Side-chain swaps in a nanobody against a DUF1330 protein

The target is a DUF1330 domain-containing protein from Bacteriovoracales.

Target sequence: MSNAYLIVSGRISDKAAVEEYKSLAGPVLKKHNAILPPENYKVSNVLAGDSSPEFLLRIPFPTTEDINKAFTDPEYLEVISLRDKGFSELSIYSVS

Starting nanobody, numbered sequentially along the chain: EVQLVESGGGLVQAGGSLRLSCVASGITFNINARAWYRQPPGNERDWVATILFGLTNDADSVKGRFTVSRDNAKNTLYLQMNSLEPEDTATYYCWDPKNNIWGQGTLVTVSS

Predicted complex (target, then binder):
């Protein structure tokens, strides 16, 4: 049972950087109780808005506090520059 | 170019308080994470605290004694250090993970 979700949308701009980011960030998210693998959706059309993402991920977590701890964890901070190299149009939300 | 400048370090007696500042320049206002690290003499750099938007996280060794905060209008990150112990002696650095930029550091010496 999860009461929170990490919602990620974006575009891949550097595939090698994305693969490296996933390998480093995945364990951190799992340490904070992420339920993996994510639900992955391909964006068919952007119907309104200023961004042009190509994917959307939905990652369940037990609570929003788990998400908050993941994104303030020093191990996650280490991979932020790699994340931003790999993705463009990136938006990340915690929802409940 | 992004530049981070720490200030507020100095000599303080055990049990005392000190407030560090980290002023950023060359950055647009954003909500990305910012962090404090410290490097004790002869040791590696250790994480102290993170702030992300309104969220904070602290290392266990400083929990309850140190408070990270920021003033976005002044583009300044703060570290309020209370109940200082000799083990808190270190050079303190602020870090912008997004740009991978470190400040030059400010030395804090806690005497017994």
């Amino acid at each position: 049972m999860s009461n929170a979700y990490l919602i990620v949308s974006g575009r891949i701009s550097d595939k090698a950087a994305v693969e490296e980011y996933k390998s480093l960030a995945g364990p951190v998210l799992k340490k904070h109780n992420a339920i993996l693998p994510p639900e992955n959706y391909k964006v068919s059309n952007v119907l309104a808005g200023d961004s042009s993402p190509e994917f959307l991920l939905r990652i369940p977590f037990p609570t929003t506090e788990d998400i908050n701890k993941a994104f303030t964890d020093p191990e996650y901070l280490e991979v932020i520059s790699l994340r931003d190299k790999g993705f463009s149009e990136l938006s990340i939300y915690s929802v409940s | 170019e992004v530049q981070l400048v720490e200030s507020g370090g100095g000599l303080v007696q055990a049990g005392g308080s000190l407030r560090l500042s980290c002023v950023a320049s060359g950055i647009t206002f954003n909500i990305n994470a910012r962090a404090w690290y410290r490097q004790p003499p002869g040791n590696e750099r250790d994480w102290v605290a993170t702030i992300l938007f309104g969220l904070t996280n602290d290392a266990d060794s400083v929990k309850g004694r140190f408070t990270v905060s920021r003033d976005n209008a002044k583009n300044t990150l703060y570290l309020q250090m209370n109940s200082l112990e000799p083990e808190d002696t270190a050079t303190y650095y602020c870090w912008d993970p997004k740009n991978n930029i470190w400040g030059q550091g400010t030395l804090v010496t806690v005497s017994s």

All structures and binding changes here are computed from modelled interfaces, and none is measured.

The first candidate alters the binder by T50L, and its predicted grip on the target is thereby greatly loosened. T50, in CDR2, hydrogen-bonds to the backbone of target T72 and sits against that residue and target L77. Leucine keeps the nonpolar contacts and also reaches target P74, but it has no hydroxyl to make the bond. Its neighbours adjust: binder L55 now meets T72, and binder N57 moves its own hydrogen bond to the T72 backbone. The added contact apparently cannot repay the loss of a small polar group that fits.

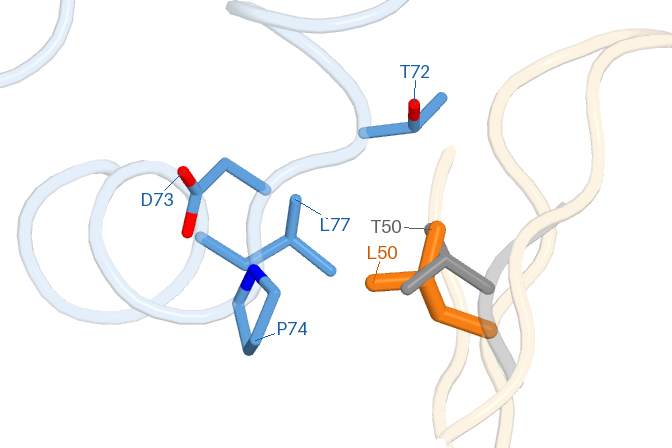
T50L with target T72, D73, P74 and L77, showing the old side chain in gray, the new one in orange and the target's residues in blue. Only one of the repeated predictions is pictured each time, with dashes for its possible hydrogen bonds; only those that persist from model to model count as bonds in the text.

For predicted binding, W95P is very harmful. W95, in CDR3, lays its broad ring system against L77 and E78 on a target helix. Proline makes no lasting contact there, and binder P97 also loses its hold on target L77 and I80. The tryptophan probably both covers the helix and helps position the rest of the loop.

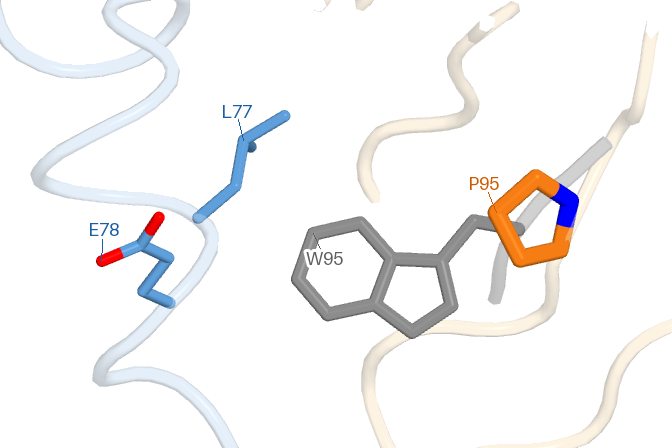
W95P with target L77 and E78.

The short version for I31N: better predicted binding. This CDR1 position has no steady contact with the target as either isoleucine or asparagine, so the contacts do not explain the gain. A polar side chain may suit the loop's shape or exposure better, though that is conjecture. I31N is carried forward into the template, the best design so far, on which each new candidate is built.

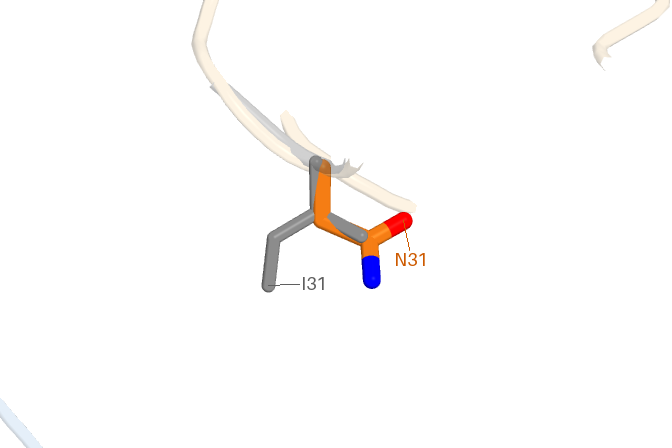
I31N, with no target residue close enough to be drawn.

Set against the template, T28I is predicted to be equivalent. The swap replaces a hydroxyl-bearing CDR1 side chain with a larger hydrophobic one, but neither engages the target. The template keeps T28.

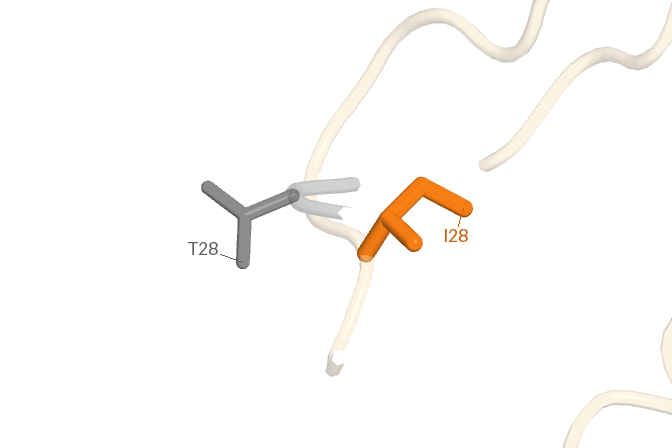
T28I, with no target residue close enough to be drawn.

The binder is next altered by K98R, which leaves its modelled grip about as it was. K98, in CDR3, forms a salt bridge with target D84. Arginine preserves the charge pairing and also leans against target I80 and D84. The extra contact brings no clear advantage, and lysine stays.

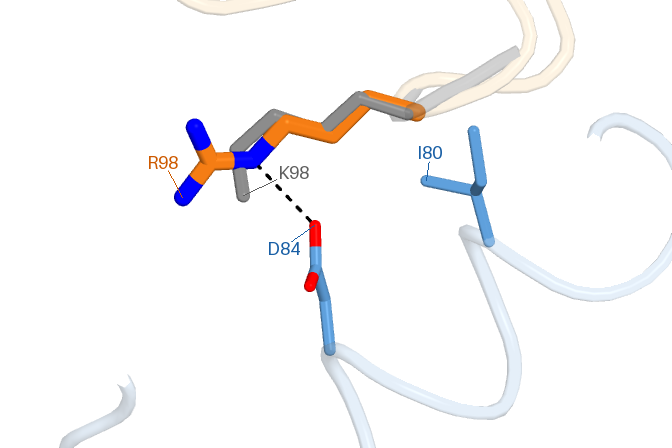
K98R with target I80 and D84.

L52S is harmful to computed binding. In the template, this CDR2 leucine only grazes target F71 and T72. The shorter, polar serine keeps a faint contact with T72 and no longer reaches F71. Even light hydrophobic cover beside an aromatic ring seems to be worth something, so L52 is retained.

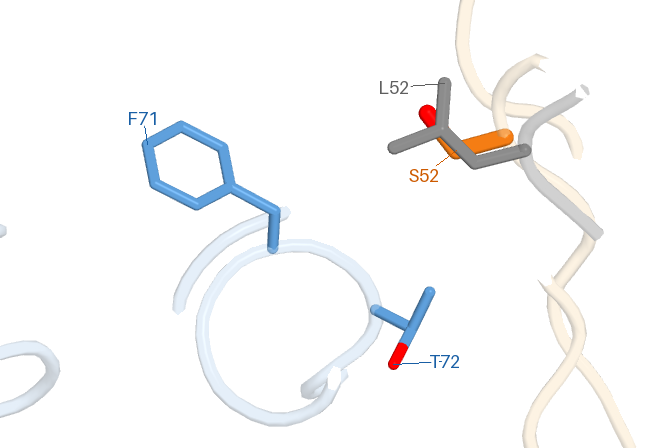
L52S with target F71 and T72.

For T50P, the prediction is much worse binding. Proline removes the hydroxyl of the threonine that bonds to the backbone of target T72 and lies beside target L77. It also restricts the binder's backbone and removes an amide hydrogen, which could disturb the local fold. The modelling yields no reliable placement for this candidate, so we cannot say which contacts survive.

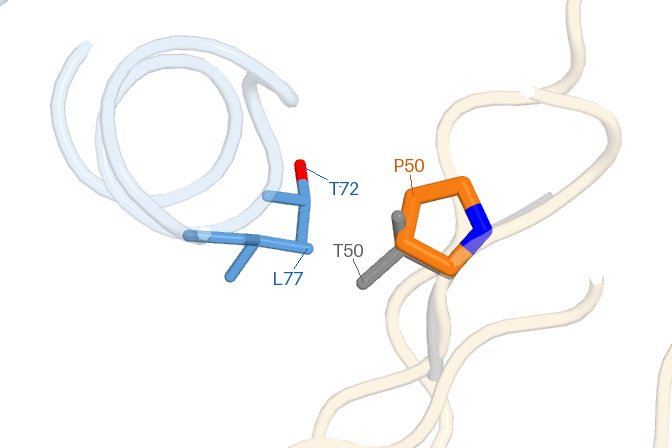
T50P with target T72 and L77.

Compared with the template, K98S comes out level in predicted strength. Serine gives up the salt bridge to target D84 and makes a hydrogen bond to it instead. Taken with K98R, this suggests that a positive charge is optional here and that a neutral polar partner for the aspartate serves about as well. The swap is not adopted.

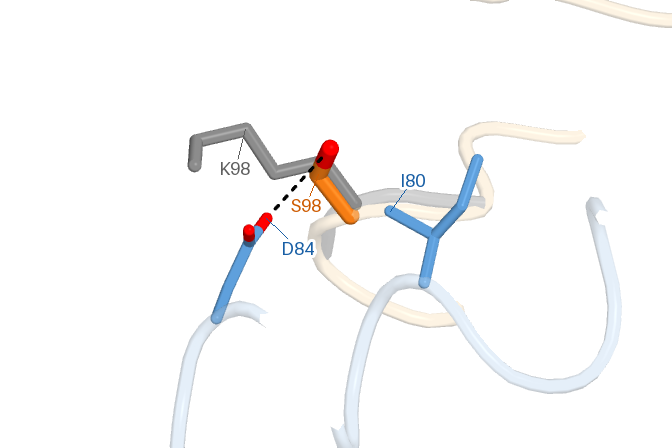
K98S with target I80 and D84.

With L55H, the binder's expected hold on the target is essentially unchanged. L55, in CDR2, rests against target N68. Histidine keeps that contact and adds a hydrogen bond to the asparagine, while elsewhere binder K98 comes near the like charge of target R83. The two effects might offset each other, or both might be minor. Leucine remains in the template.

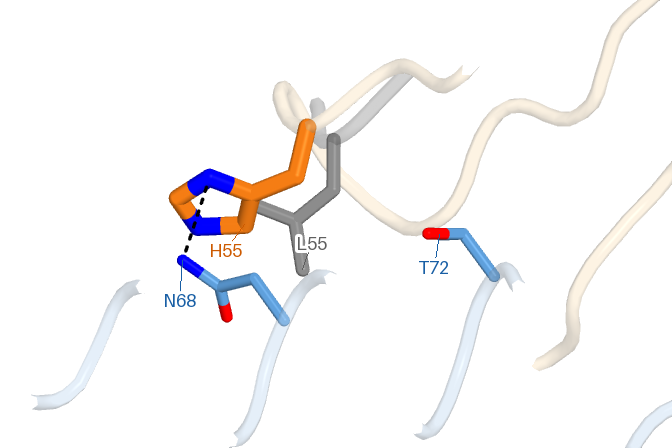
L55H with target N68 and T72.

P97L is severely detrimental to predicted binding. P97, in CDR3, nestles against target L77 and I80, hydrophobic side chains about one helical turn apart. Leucine looks like a fair chemical match for them, yet the candidate has no dependable modelled position on the target. Hydrophobicity alone is evidently not enough, and the compact ring or the backbone bend of proline may be what counts.

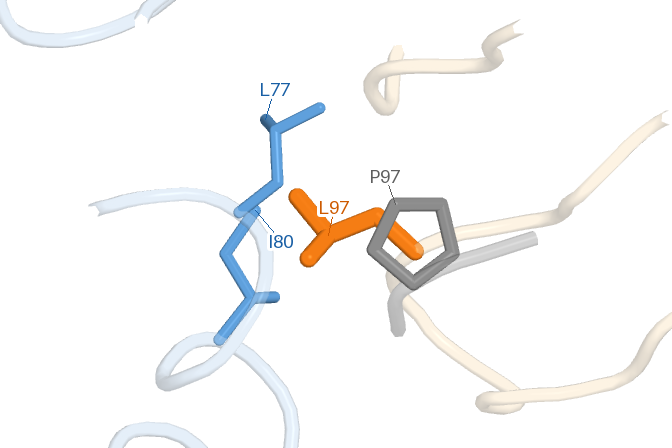
P97L, laid onto the earlier design's pose, with target L77 and I80.

In brief, N57D is expected to weaken binding. N57, in CDR2, touches target T72 and hydrogen-bonds to it. Aspartate is nearly the same size, but it leaves T72 and forms a salt bridge with target K69. A new charge pair is not automatically a gain: exposed salt bridges compete with water, and this one seems to be worth less than the interaction it replaces. The template keeps N57.

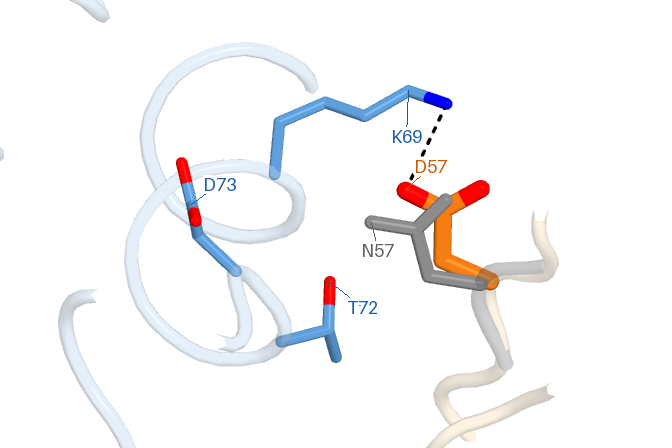
N57D with target K69, T72 and D73.

Relative to the template, L52M is predicted to be far weaker. Methionine presses more firmly against target F71 than leucine does, but gives up the light touch on target T72. These small changes do not account for so large a drop. Since serine also fares poorly, the position may depend on leucine's particular size and branched shape.

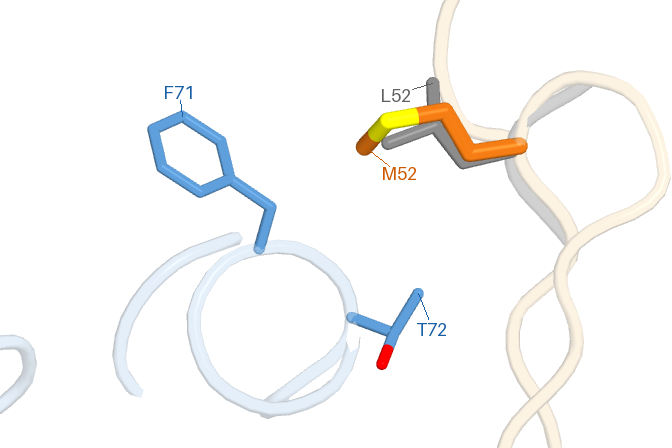
L52M with target F71 and T72.

Altering the binder by P97Q sharply loosens its computed grip. Glutamine still meets target I80 but loses target L77. The disturbance spreads along CDR3, as binder W95 lets go of target E78 and binder K98 loses its salt bridge to target D84. This supports the inference that the proline holds the loop in a shape that lets its neighbours reach the helix.

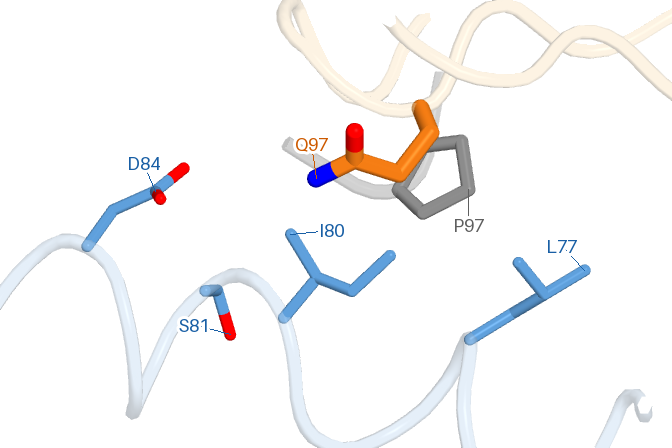
P97Q with target L77, I80, S81 and D84.

For modelled binding, P97A is highly unfavourable. Alanine only brushes target L77, I80 and S81, where proline sits snugly against the first two. Excess bulk therefore cannot be the whole problem at this position, because a small side chain fares as badly as the larger ones. Proline's combination of rigidity and close nonpolar fit is the likeliest explanation, and it stays.

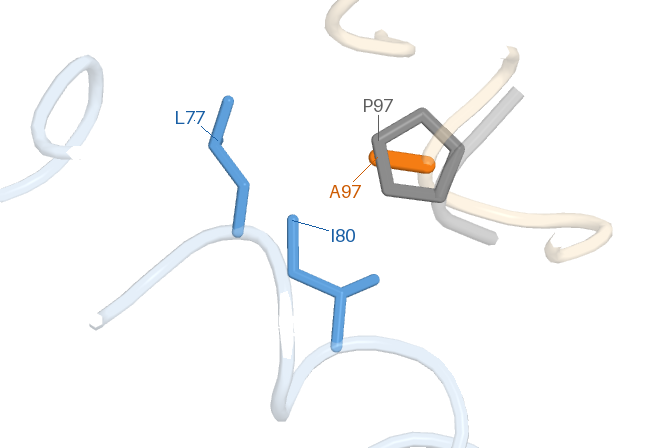
P97A with target L77 and I80.

The computed outlook for A33P is little or no change. A33, in CDR1, lies at the edge of the same patch, in slight contact with target L77 and I80. Proline makes fuller contact with both, yet no benefit follows, perhaps because CDR3 already covers these residues adequately. Alanine is kept.

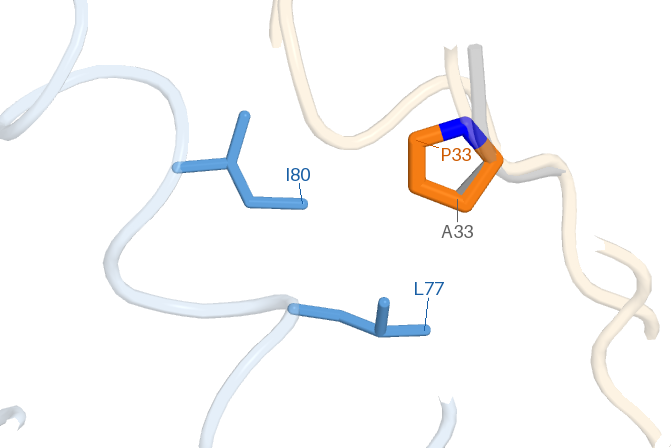
A33P with target L77 and I80.

Next to the template, T50A is predicted to be weaker. Alanine loses the hydrogen bond to the backbone of target T72 and makes only glancing contact with T72 and L77. The penalty is smaller than with leucine or proline. One reading fits all three swaps: losing the hydroxyl is costly, and adding bulk or a backbone constraint costs more. T50 remains.

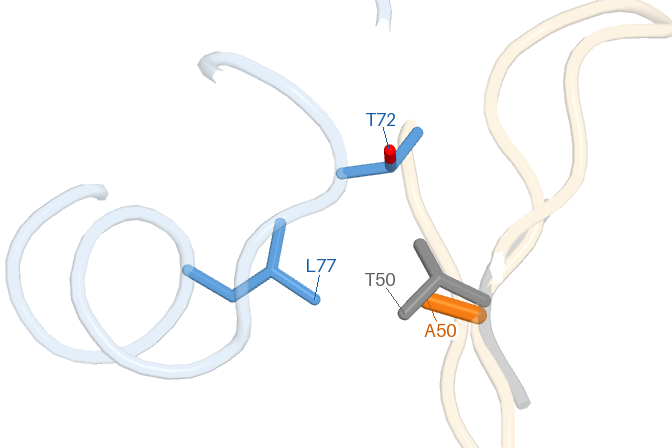
T50A with target T72 and L77.

Changing the binder by L55Q keeps its predicted grip much the same. Like histidine, glutamine lies against target N68 and hydrogen-bonds to it. Again the new bond gives no net gain, plausibly because these polar groups would be equally well satisfied by water. The swap is set aside.

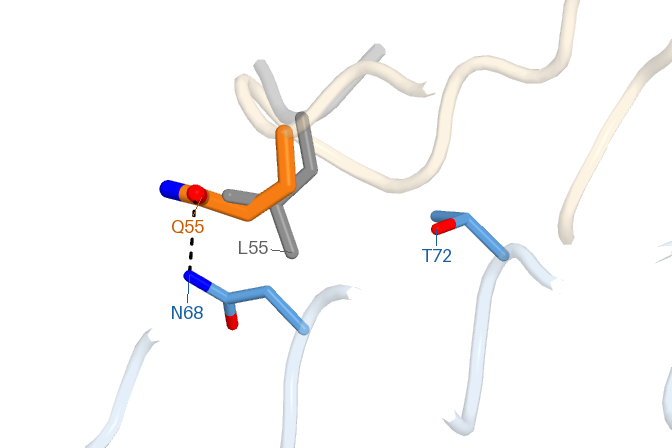
L55Q with target N68 and T72.

L55V is inconsequential for expected binding. Valine is shorter than leucine and cannot hydrogen-bond through its side chain, but it still reaches target N68. With polar and nonpolar replacements performing alike, position 55 appears tolerant, and the template keeps its leucine.

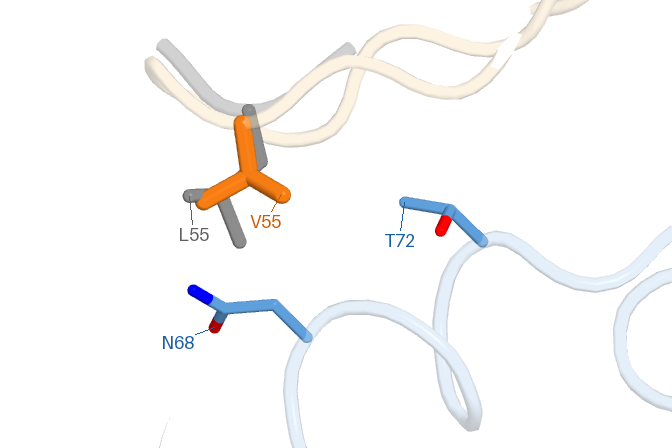
L55V with target N68 and T72.

The short account of F29P: binding is predicted to be stronger. Neither phenylalanine nor proline at this CDR1 position stays in contact with the target, so the contacts offer no explanation. Proline may favour a loop shape that suits the bound state, but this is only an inference. F29P is carried forward.

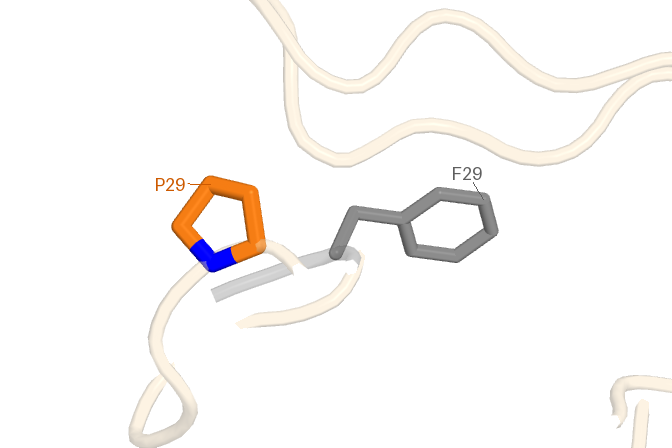
F29P, with no target residue close enough to be drawn.

The best design overall is F29P/I31N, which is predicted to bind better than the starting nanobody. Its interface is modelled with confidence and closely resembles the original, including the contact of framework W47 with target P74. Binder L52 now rests against target F71 alone, and framework K63 lies near the like charge of target K69.

Final sequence: EVQLVESGGGLVQAGGSLRLSCVASGITPNNNARAWYRQPPGNERDWVATILFGLTNDADSVKGRFTVSRDNAKNTLYLQMNSLEPEDTATYYCWDPKNNIWGQGTLVTVSS

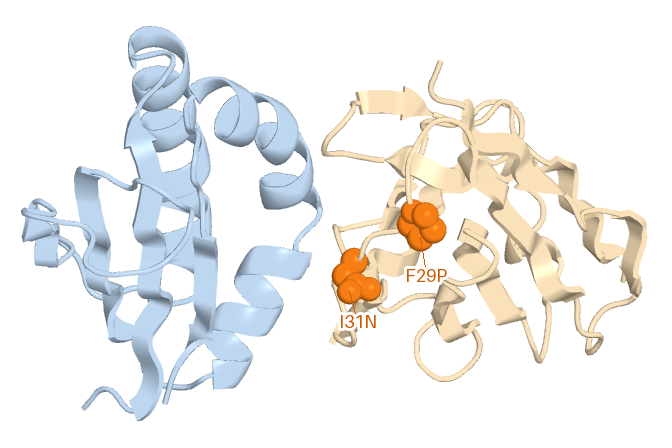
The whole final complex, with the target in pale blue, the binder in pale orange and the side chains changed by F29P/I31N as orange spheres.

What this target wants, according to the predictions, is a close fit to its helical surface around F71, T72, L77 and I80. In CDR2 they favour a small hydroxyl-bearing threonine at 50 to bond with the T72 backbone, a leucine at 52 beside F71, and a neutral asparagine at 57 to bond with T72. In CDR3 they favour the broad tryptophan at 95 over L77 and E78, and the rigid proline at 97 against L77 and I80. Binder position 98 accepts charged or neutral polar partners for target D84, and position 55 accepts varied side chains beside target N68.

The predictions argue against replacing binder residues 50, 52, 95 or 97 with any of the alternatives tried, and against trading the hydrogen bond at 57 for a salt bridge. They give no reward simply for adding contacts. The computed gains come from proline at 29 and asparagine at 31, CDR1 positions that have no steady contact with the target.